Nanobody variants against a Capnocytophaga helix-turn-helix regulator

A site that mixes oily side chains with charged ones sets a binder two tasks: covering nonpolar surface, and compensating the polar groups that lose their water in the process. Here a nanobody faces such a site, spread over helices and loops of a helix-turn-helix transcriptional regulator from Capnocytophaga. All structures and binding effects below are computed, and only experiments could confirm them.

Target sequence: MGNLIQRATKKSEKILVKLRQLREEKRYNRETIAEFLNMDTSTYTRIENGQSHLRMDTFFAITEILGVSPISLFVEEEPYTFII

Starting nanobody: EVQLVESGGGVVQPGGSLRLSCAASGFTSDSYSMYWYRQAAGIERELIAAIAVSGATLYVDSVKGRFTISRDNSENTMYLQMNSLRAEDTGLYYCARQDGSGSGPRGGKLSFLSWGQGTLVTVSS

In silico complex, binder last:
Amino acid sequence: MGNLIQRATKKSEKILVKLRQLREEKRYNRETIAEFLNMDTSTYTRIENGQSHLRMDTFFAITEILGVSPISLFVEEEPYTFII
Amino acid sequence: EVQLVESGGGVVQPGGSLRLSCAASGFTSDSYSMYWYRQAAGIERELIAAIAVSGATLYVDSVKGRFTISRDNSENTMYLQMNSLRAEDTGLYYCARQDGSGSGPRGGKLSFLSWGQGTLVTVSS
């Protein structure tokens, strides 16, 4: 249990990396995403970089804009077997 | 009083084309981000295309290259040109407006959209 927070943080960071990669693959800049989210580009950038919290409603809005299932962002390529 | 009225739906064969219209009243259509959603039977509405106040456009992969969103500000109307239609494009098409134009940092949620009644598109062989 000592690493529960660290494991959760690493899962969150993987989700943000996947969101950034999807945005870049689709060739949307951060300004475009922020505009559709009705937020400042700097606010979106801090969220994408992990410097501000990603709220679940923001997460669902981003996945909708990117046209991906939210579930697909939680699926890992290899089994996650790290146990504390 | 904000109103959105979708039109232009119909029955078309695979490979065909339709142009949907979203007539806006009660607001100026170029002052808000506007969106096209579609809803197939038994499925939640899904975003398919959007146009921002800046004119930036967004398309989901399933329609990219086939659908084109645009606005005609003189007619206060948004359009969706749909080409190369497929059976899986069948559904009710809704236009929607981003609520709270000029809102501060509330973002990250699309739940405040005003909606029309929808126009039915049926793609059948």

Residues are numbered sequentially along each chain, not by an antibody scheme. Each variant is made from and compared with the parent, the best design so far.

Ser33Asp, in CDR1, is predicted to be strongly deleterious. The parent's serine lies against target Phe36, whereas the variant cannot be placed reliably on the target. A carboxylate is probably ill suited to a spot beside an aromatic ring and the target's acidic Glu35.

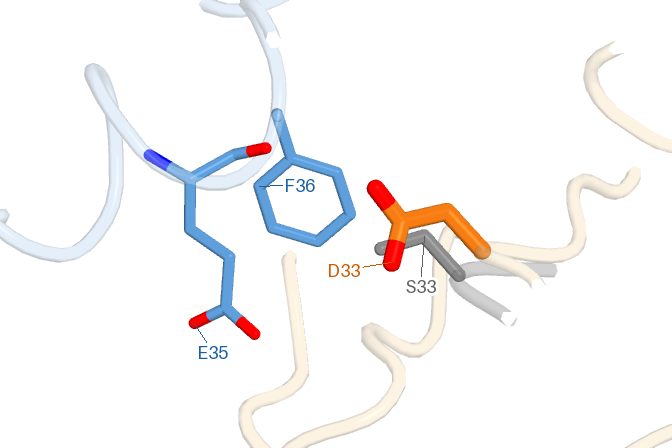
Ser33Asp near target Glu35 and Phe36, with the old side chain in gray, the new one in orange and target residues in blue. Only one of the repeated predictions is pictured each time, with dashes for its possible hydrogen bonds; the text goes by what most predictions agree on, which may be fewer bonds.

Leu58Phe, in CDR2, gives a much poorer predicted binder. Leucine nestles among target Tyr28, Phe36 and Ile65, and with phenylalanine no dependable binding mode emerges. Both are hydrophobic, so the likely problem is the size and rigidity of the ring.

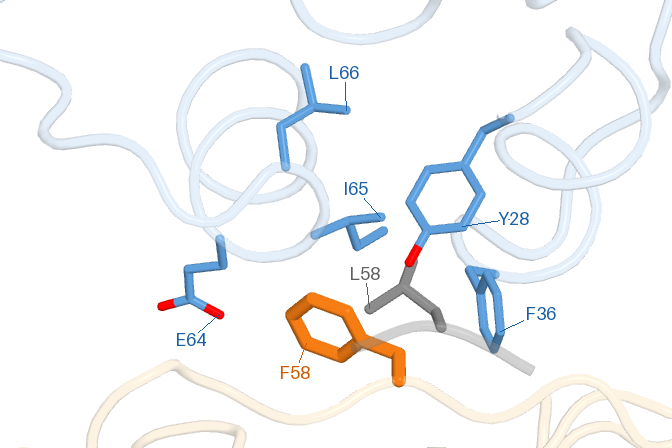
Leu58Phe with target Tyr28, Phe36, Glu64, Ile65 and Leu66.

Ser33Leu is predicted to weaken binding greatly. Serine's contact with target Phe36 gives way to an uncertain complex. Although leucine often suits an aromatic neighbor, it may be too bulky here, and its side chain cannot hydrogen-bond.

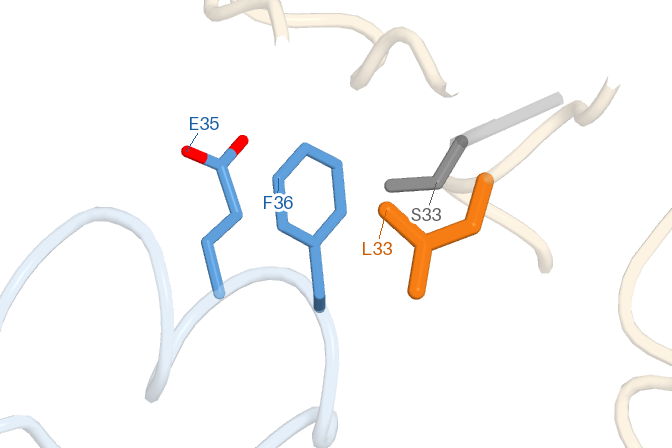
Ser33Leu beside target Glu35 and Phe36.

Ser33Asn/Leu58Ile/Gly100Leu is predicted to be beneficial and becomes the parent. Asn33 keeps the contact with target Phe36 and adds a hydrogen bond to the backbone of Glu35; its neutral amide can donate such a bond, unlike the aspartate and leucine side chains. Ile58 covers the same target residues as leucine. In CDR3, Gly100 grazed target Asn38, while Leu100 has no consistent partner. Binder Tyr35 loses its hydrogen bond to the Phe36 backbone, and binder Gln98 its packing on Asn38. The new bond may explain the gain, but the three mutations are not tested separately.

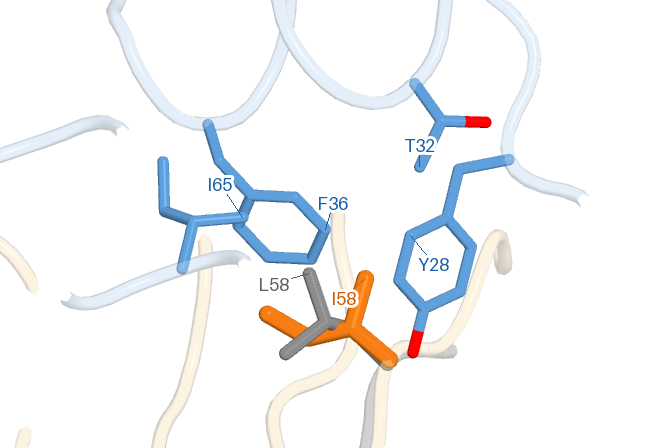
Leu58Ile among target Tyr28, Thr32, Phe36 and Ile65.

Val53Ser/Gly107Phe/Lys109Phe is predicted to be neutral and is not retained. In CDR2, position 53 loses its backbone hydrogen bond to target Glu35. In CDR3, Phe107 brushes target Arg55, Asp57 and Ala61 where glycine had no lasting contact, and position 109 trades a glancing contact with Asp57 for packing on Glu64. The nanobody shifts on the target, and gains and losses may cancel.

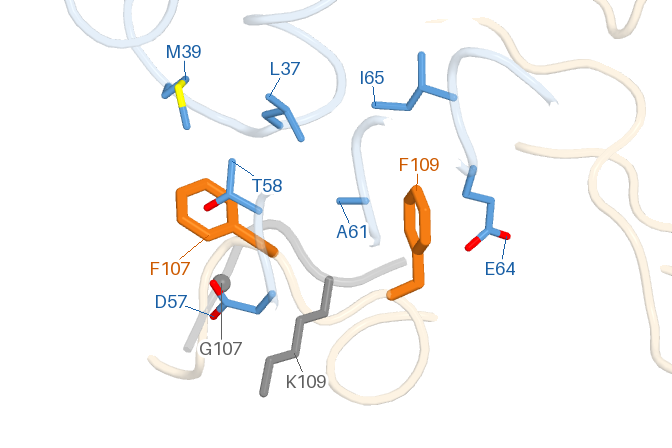
Gly107Phe and Lys109Phe with target residues including Asp57, Ala61 and Glu64.

Ile58Asp is far inferior by the score. Isoleucine sits against target Tyr28, Phe36 and Ile65, while the aspartate variant has no trustworthy placement. Burying a charge among those side chains would presumably cost hydration with little in return.

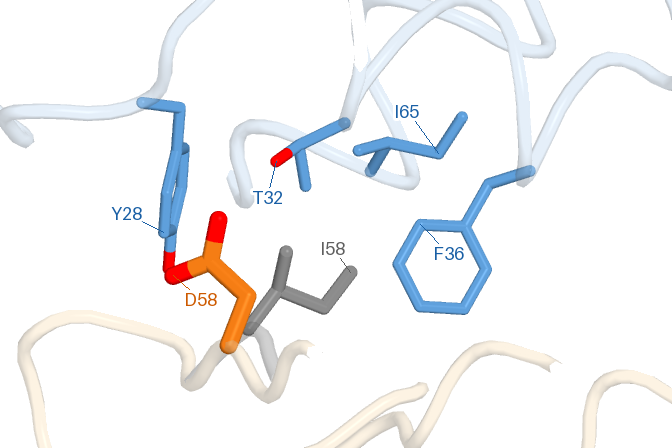
Ile58Asp laid onto the parent's pose, with target Tyr28, Thr32, Phe36 and Ile65.

Tyr59Ser, in CDR2, is predicted to strengthen binding and is carried forward. Both residues hydrogen-bond to target Tyr28 through their backbone, an interaction that needs no ring at position 59. The contacts do not explain why serine is preferred.

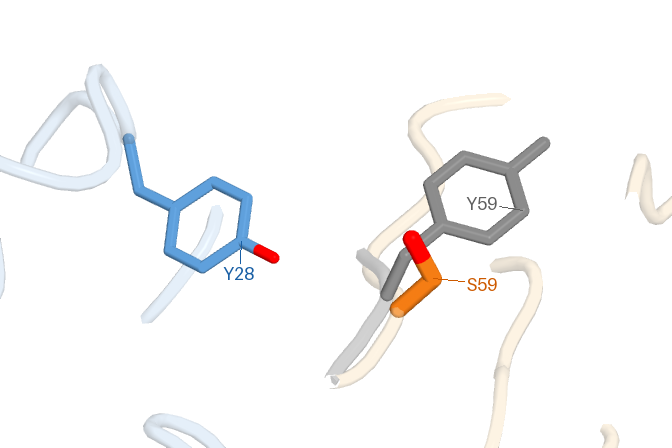
Tyr59Ser next to target Tyr28.

Tyr35Trp, in CDR1, yields a better predicted binder and the next parent. Like tyrosine, tryptophan rests on target Phe36, and its broader indole may cover that ring more fully. CDR3 also gains backbone hydrogen bonds, from Leu100 to target Asn38 and from Gly107 to target Arg55, so part of the benefit may be indirect.

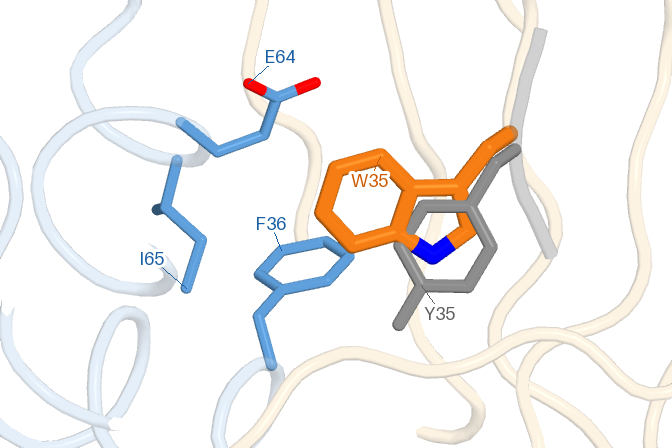
Tyr35Trp with target Phe36, Glu64 and Ile65.

Ala50Ile/Ser54Thr/Ala56Ile, all in CDR2, is predicted to be highly deleterious. In the parent, Ala50 abuts target Phe36, Ser54 bonds to Glu35 through both backbone and side chain, and Ala56 skims Thr32, Glu35 and Phe36. The variant's position on the target is unresolved. Three larger, beta-branched residues plausibly crowd this close approach, though none can be singled out.

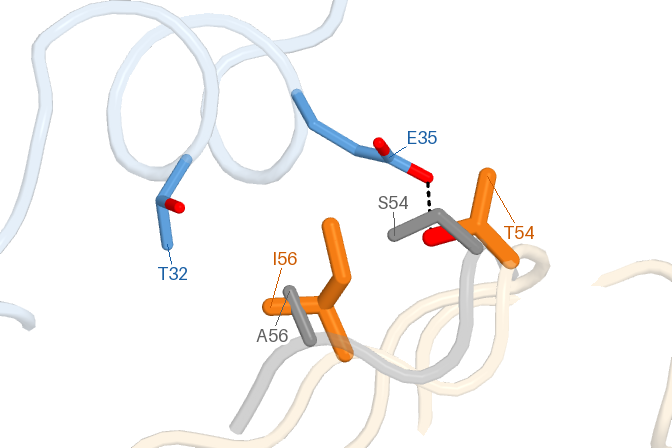
Ser54Thr and Ala56Ile near target Thr32 and Glu35.

Trp35Tyr/Ala56Met/Pro105Asp is inferior by the score. Tyr35 still packs on target Phe36 and now bonds to its backbone, Met56 reaches target Glu31 and Thr32, and binder Leu110 picks up Ile65. In CDR3, however, Asp105 only grazes target Arg55, to which proline made a backbone hydrogen bond. Binder Gln98 and Leu100 also lose their bonds to Phe36 and Asn38. The CDR3 losses and the smaller ring at 35 may outweigh the added contacts.

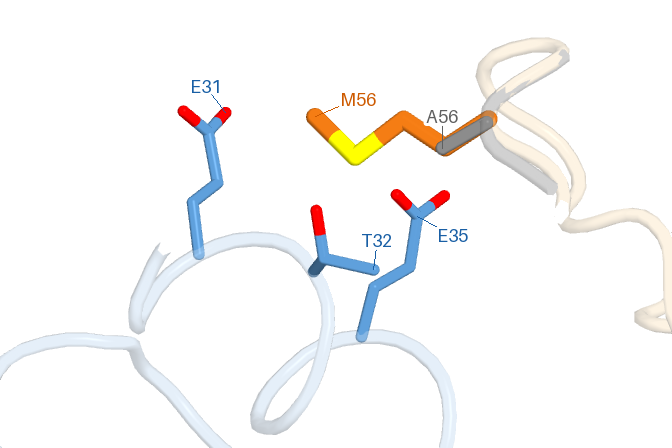
Ala56Met with target Glu31, Thr32 and Glu35.

Ala52Val/Ile58Asp/Leu100Thr is a far poorer predicted binder. The parent's Ala52, in CDR2, fits against target Glu35 and Phe36, Ile58 covers the hydrophobic cluster, and Leu100 both touches and bonds to Asn38. No convincing complex is found for the variant. Ile58Asp was very damaging alone and could suffice, leaving the effects of the other two unknown.

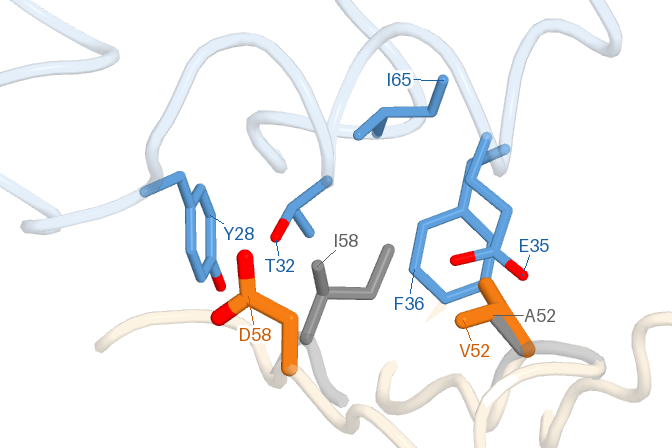
Ile58Asp and Ala52Val laid onto the parent's pose, with target Tyr28, Thr32, Glu35, Phe36 and Ile65.

Ala50Leu is predicted to weaken binding sharply. Leucine contacts target Phe36 as alanine does, but binder Ile58 exchanges its contact with Ile65 for one with Thr32, and binder Leu100 stops packing on Asn38. The extra bulk seems to push other residues out of register, consistent with the earlier variant containing Ala50Ile.

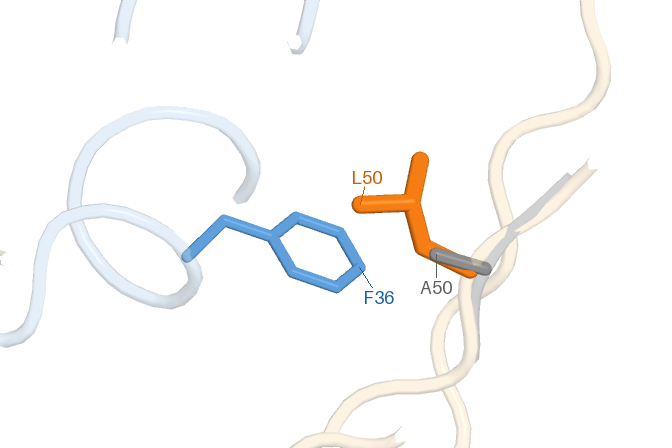
Ala50Leu beside target Phe36.

Trp35Tyr/Ser59Tyr/Lys109Phe is greatly inferior by the score. Positions 35 and 59 keep their contacts with target Phe36 and Tyr28, while position 109 moves from target Asp57 to Ile65. CDR3 loses the backbone bonds of Leu100, Gly107 and Gly108 to target Asn38, Arg55 and Leu37, respectively. Because two favorable mutations are reversed here, the decline cannot be assigned to Phe109 alone.

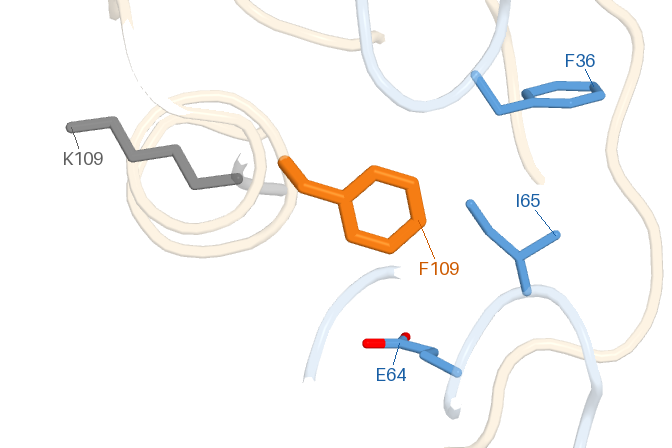
Lys109Phe with target Phe36, Glu64 and Ile65, the parent laid onto the new pose.

Val53Ser/Gly107Tyr/Lys109Phe is predicted to be deleterious. Position 53 stays in marginal contact with target Glu35. Tyr107 merely brushes target Arg55 and Asp57, forfeiting glycine's backbone bond to Arg55, and Phe109 finds no replacement for lysine's packing on Asp57. Between them, Gly108 loses its bonds to target Leu37 and Thr58. The similar variant with Phe107 was neutral, perhaps because that earlier parent had fewer CDR3 contacts to lose.

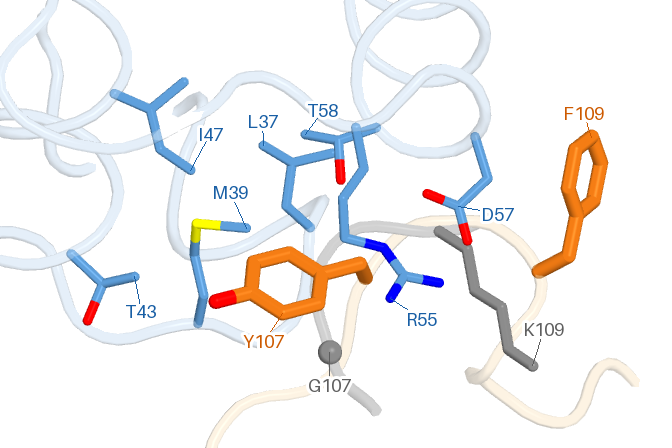
Gly107Tyr and Lys109Phe with target residues including Leu37, Arg55, Asp57 and Thr58.

Gln98Val, in CDR3, makes a much poorer predicted binder. Glutamine hydrogen-bonds to the backbone of target Phe36, whereas the short, nonpolar valine makes no persistent contact. Binder Gly107 also loses its bond to Arg55, and Gly108 its pairing with the Leu37 and Thr58 backbones, suggesting that Gln98 helps position the loop.

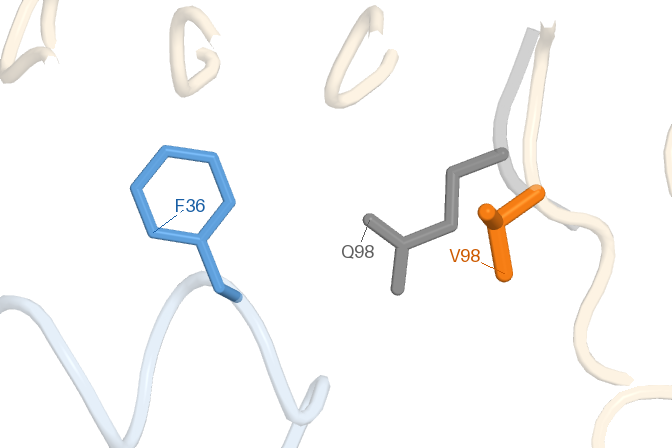
Gln98Val near target Phe36.

Gly108Asp is predicted to weaken binding. Glycine's backbone bonds to target Leu37 and Thr58 give way to a carboxylate close to the like-charged Asp57, and binder Leu100 and Gly107 lose their hold on Asn38 and Arg55. Repulsion and the loss of glycine's compactness and flexibility could both contribute.

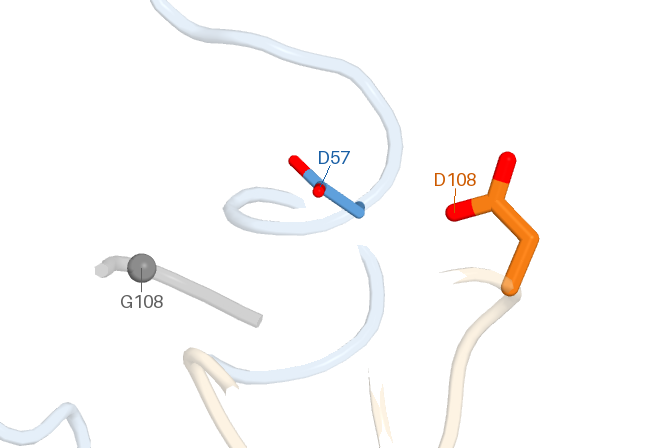
Gly108Asp near target Asp57, the parent laid onto the new pose.

The best design overall carries Ser33Asn/Tyr35Trp/Leu58Ile/Tyr59Ser/Gly100Leu and is a far better predicted binder than the start, with a confidently modelled interface.

Final nanobody: EVQLVESGGGVVQPGGSLRLSCAASGFTSDSYNMWWYRQAAGIERELIAAIAVSGATISVDSVKGRFTISRDNSENTMYLQMNSLRAEDTGLYYCARQDLSGSGPRGGKLSFLSWGQGTLVTVSS

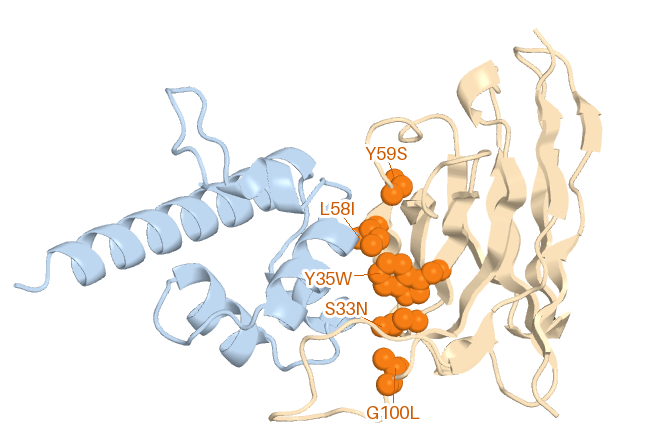
The final complex, with the target in pale blue, the binder in pale orange and side chains that differ from the start as orange spheres.

The predictions favor a binder fitted closely around target Phe36: a large aromatic at binder position 35, a small neutral polar residue at 33, alanine at 50 and a branched aliphatic at 58, which also covers target Tyr28 and Ile65. Serine is preferred to tyrosine at 59. Around this core, binder Ala52 and Ser54 meet target Glu35, while framework Tyr37 hydrogen-bonds to target Glu64 and Asp61 forms a salt bridge with target Lys26, though none of these is varied alone.

In CDR3, the predictions favor the amide of Gln98 and a loop whose backbone can bond to target Leu37, Asn38, Arg55 and Thr58, as it does with glycines at 107 and 108 and lysine at 109. They disfavor acidic residues at 33, 58 and 108, leucine at 33, added bulk at 50 and phenylalanine at 58, and no variant with aromatics at 107 or 109 improves on its parent.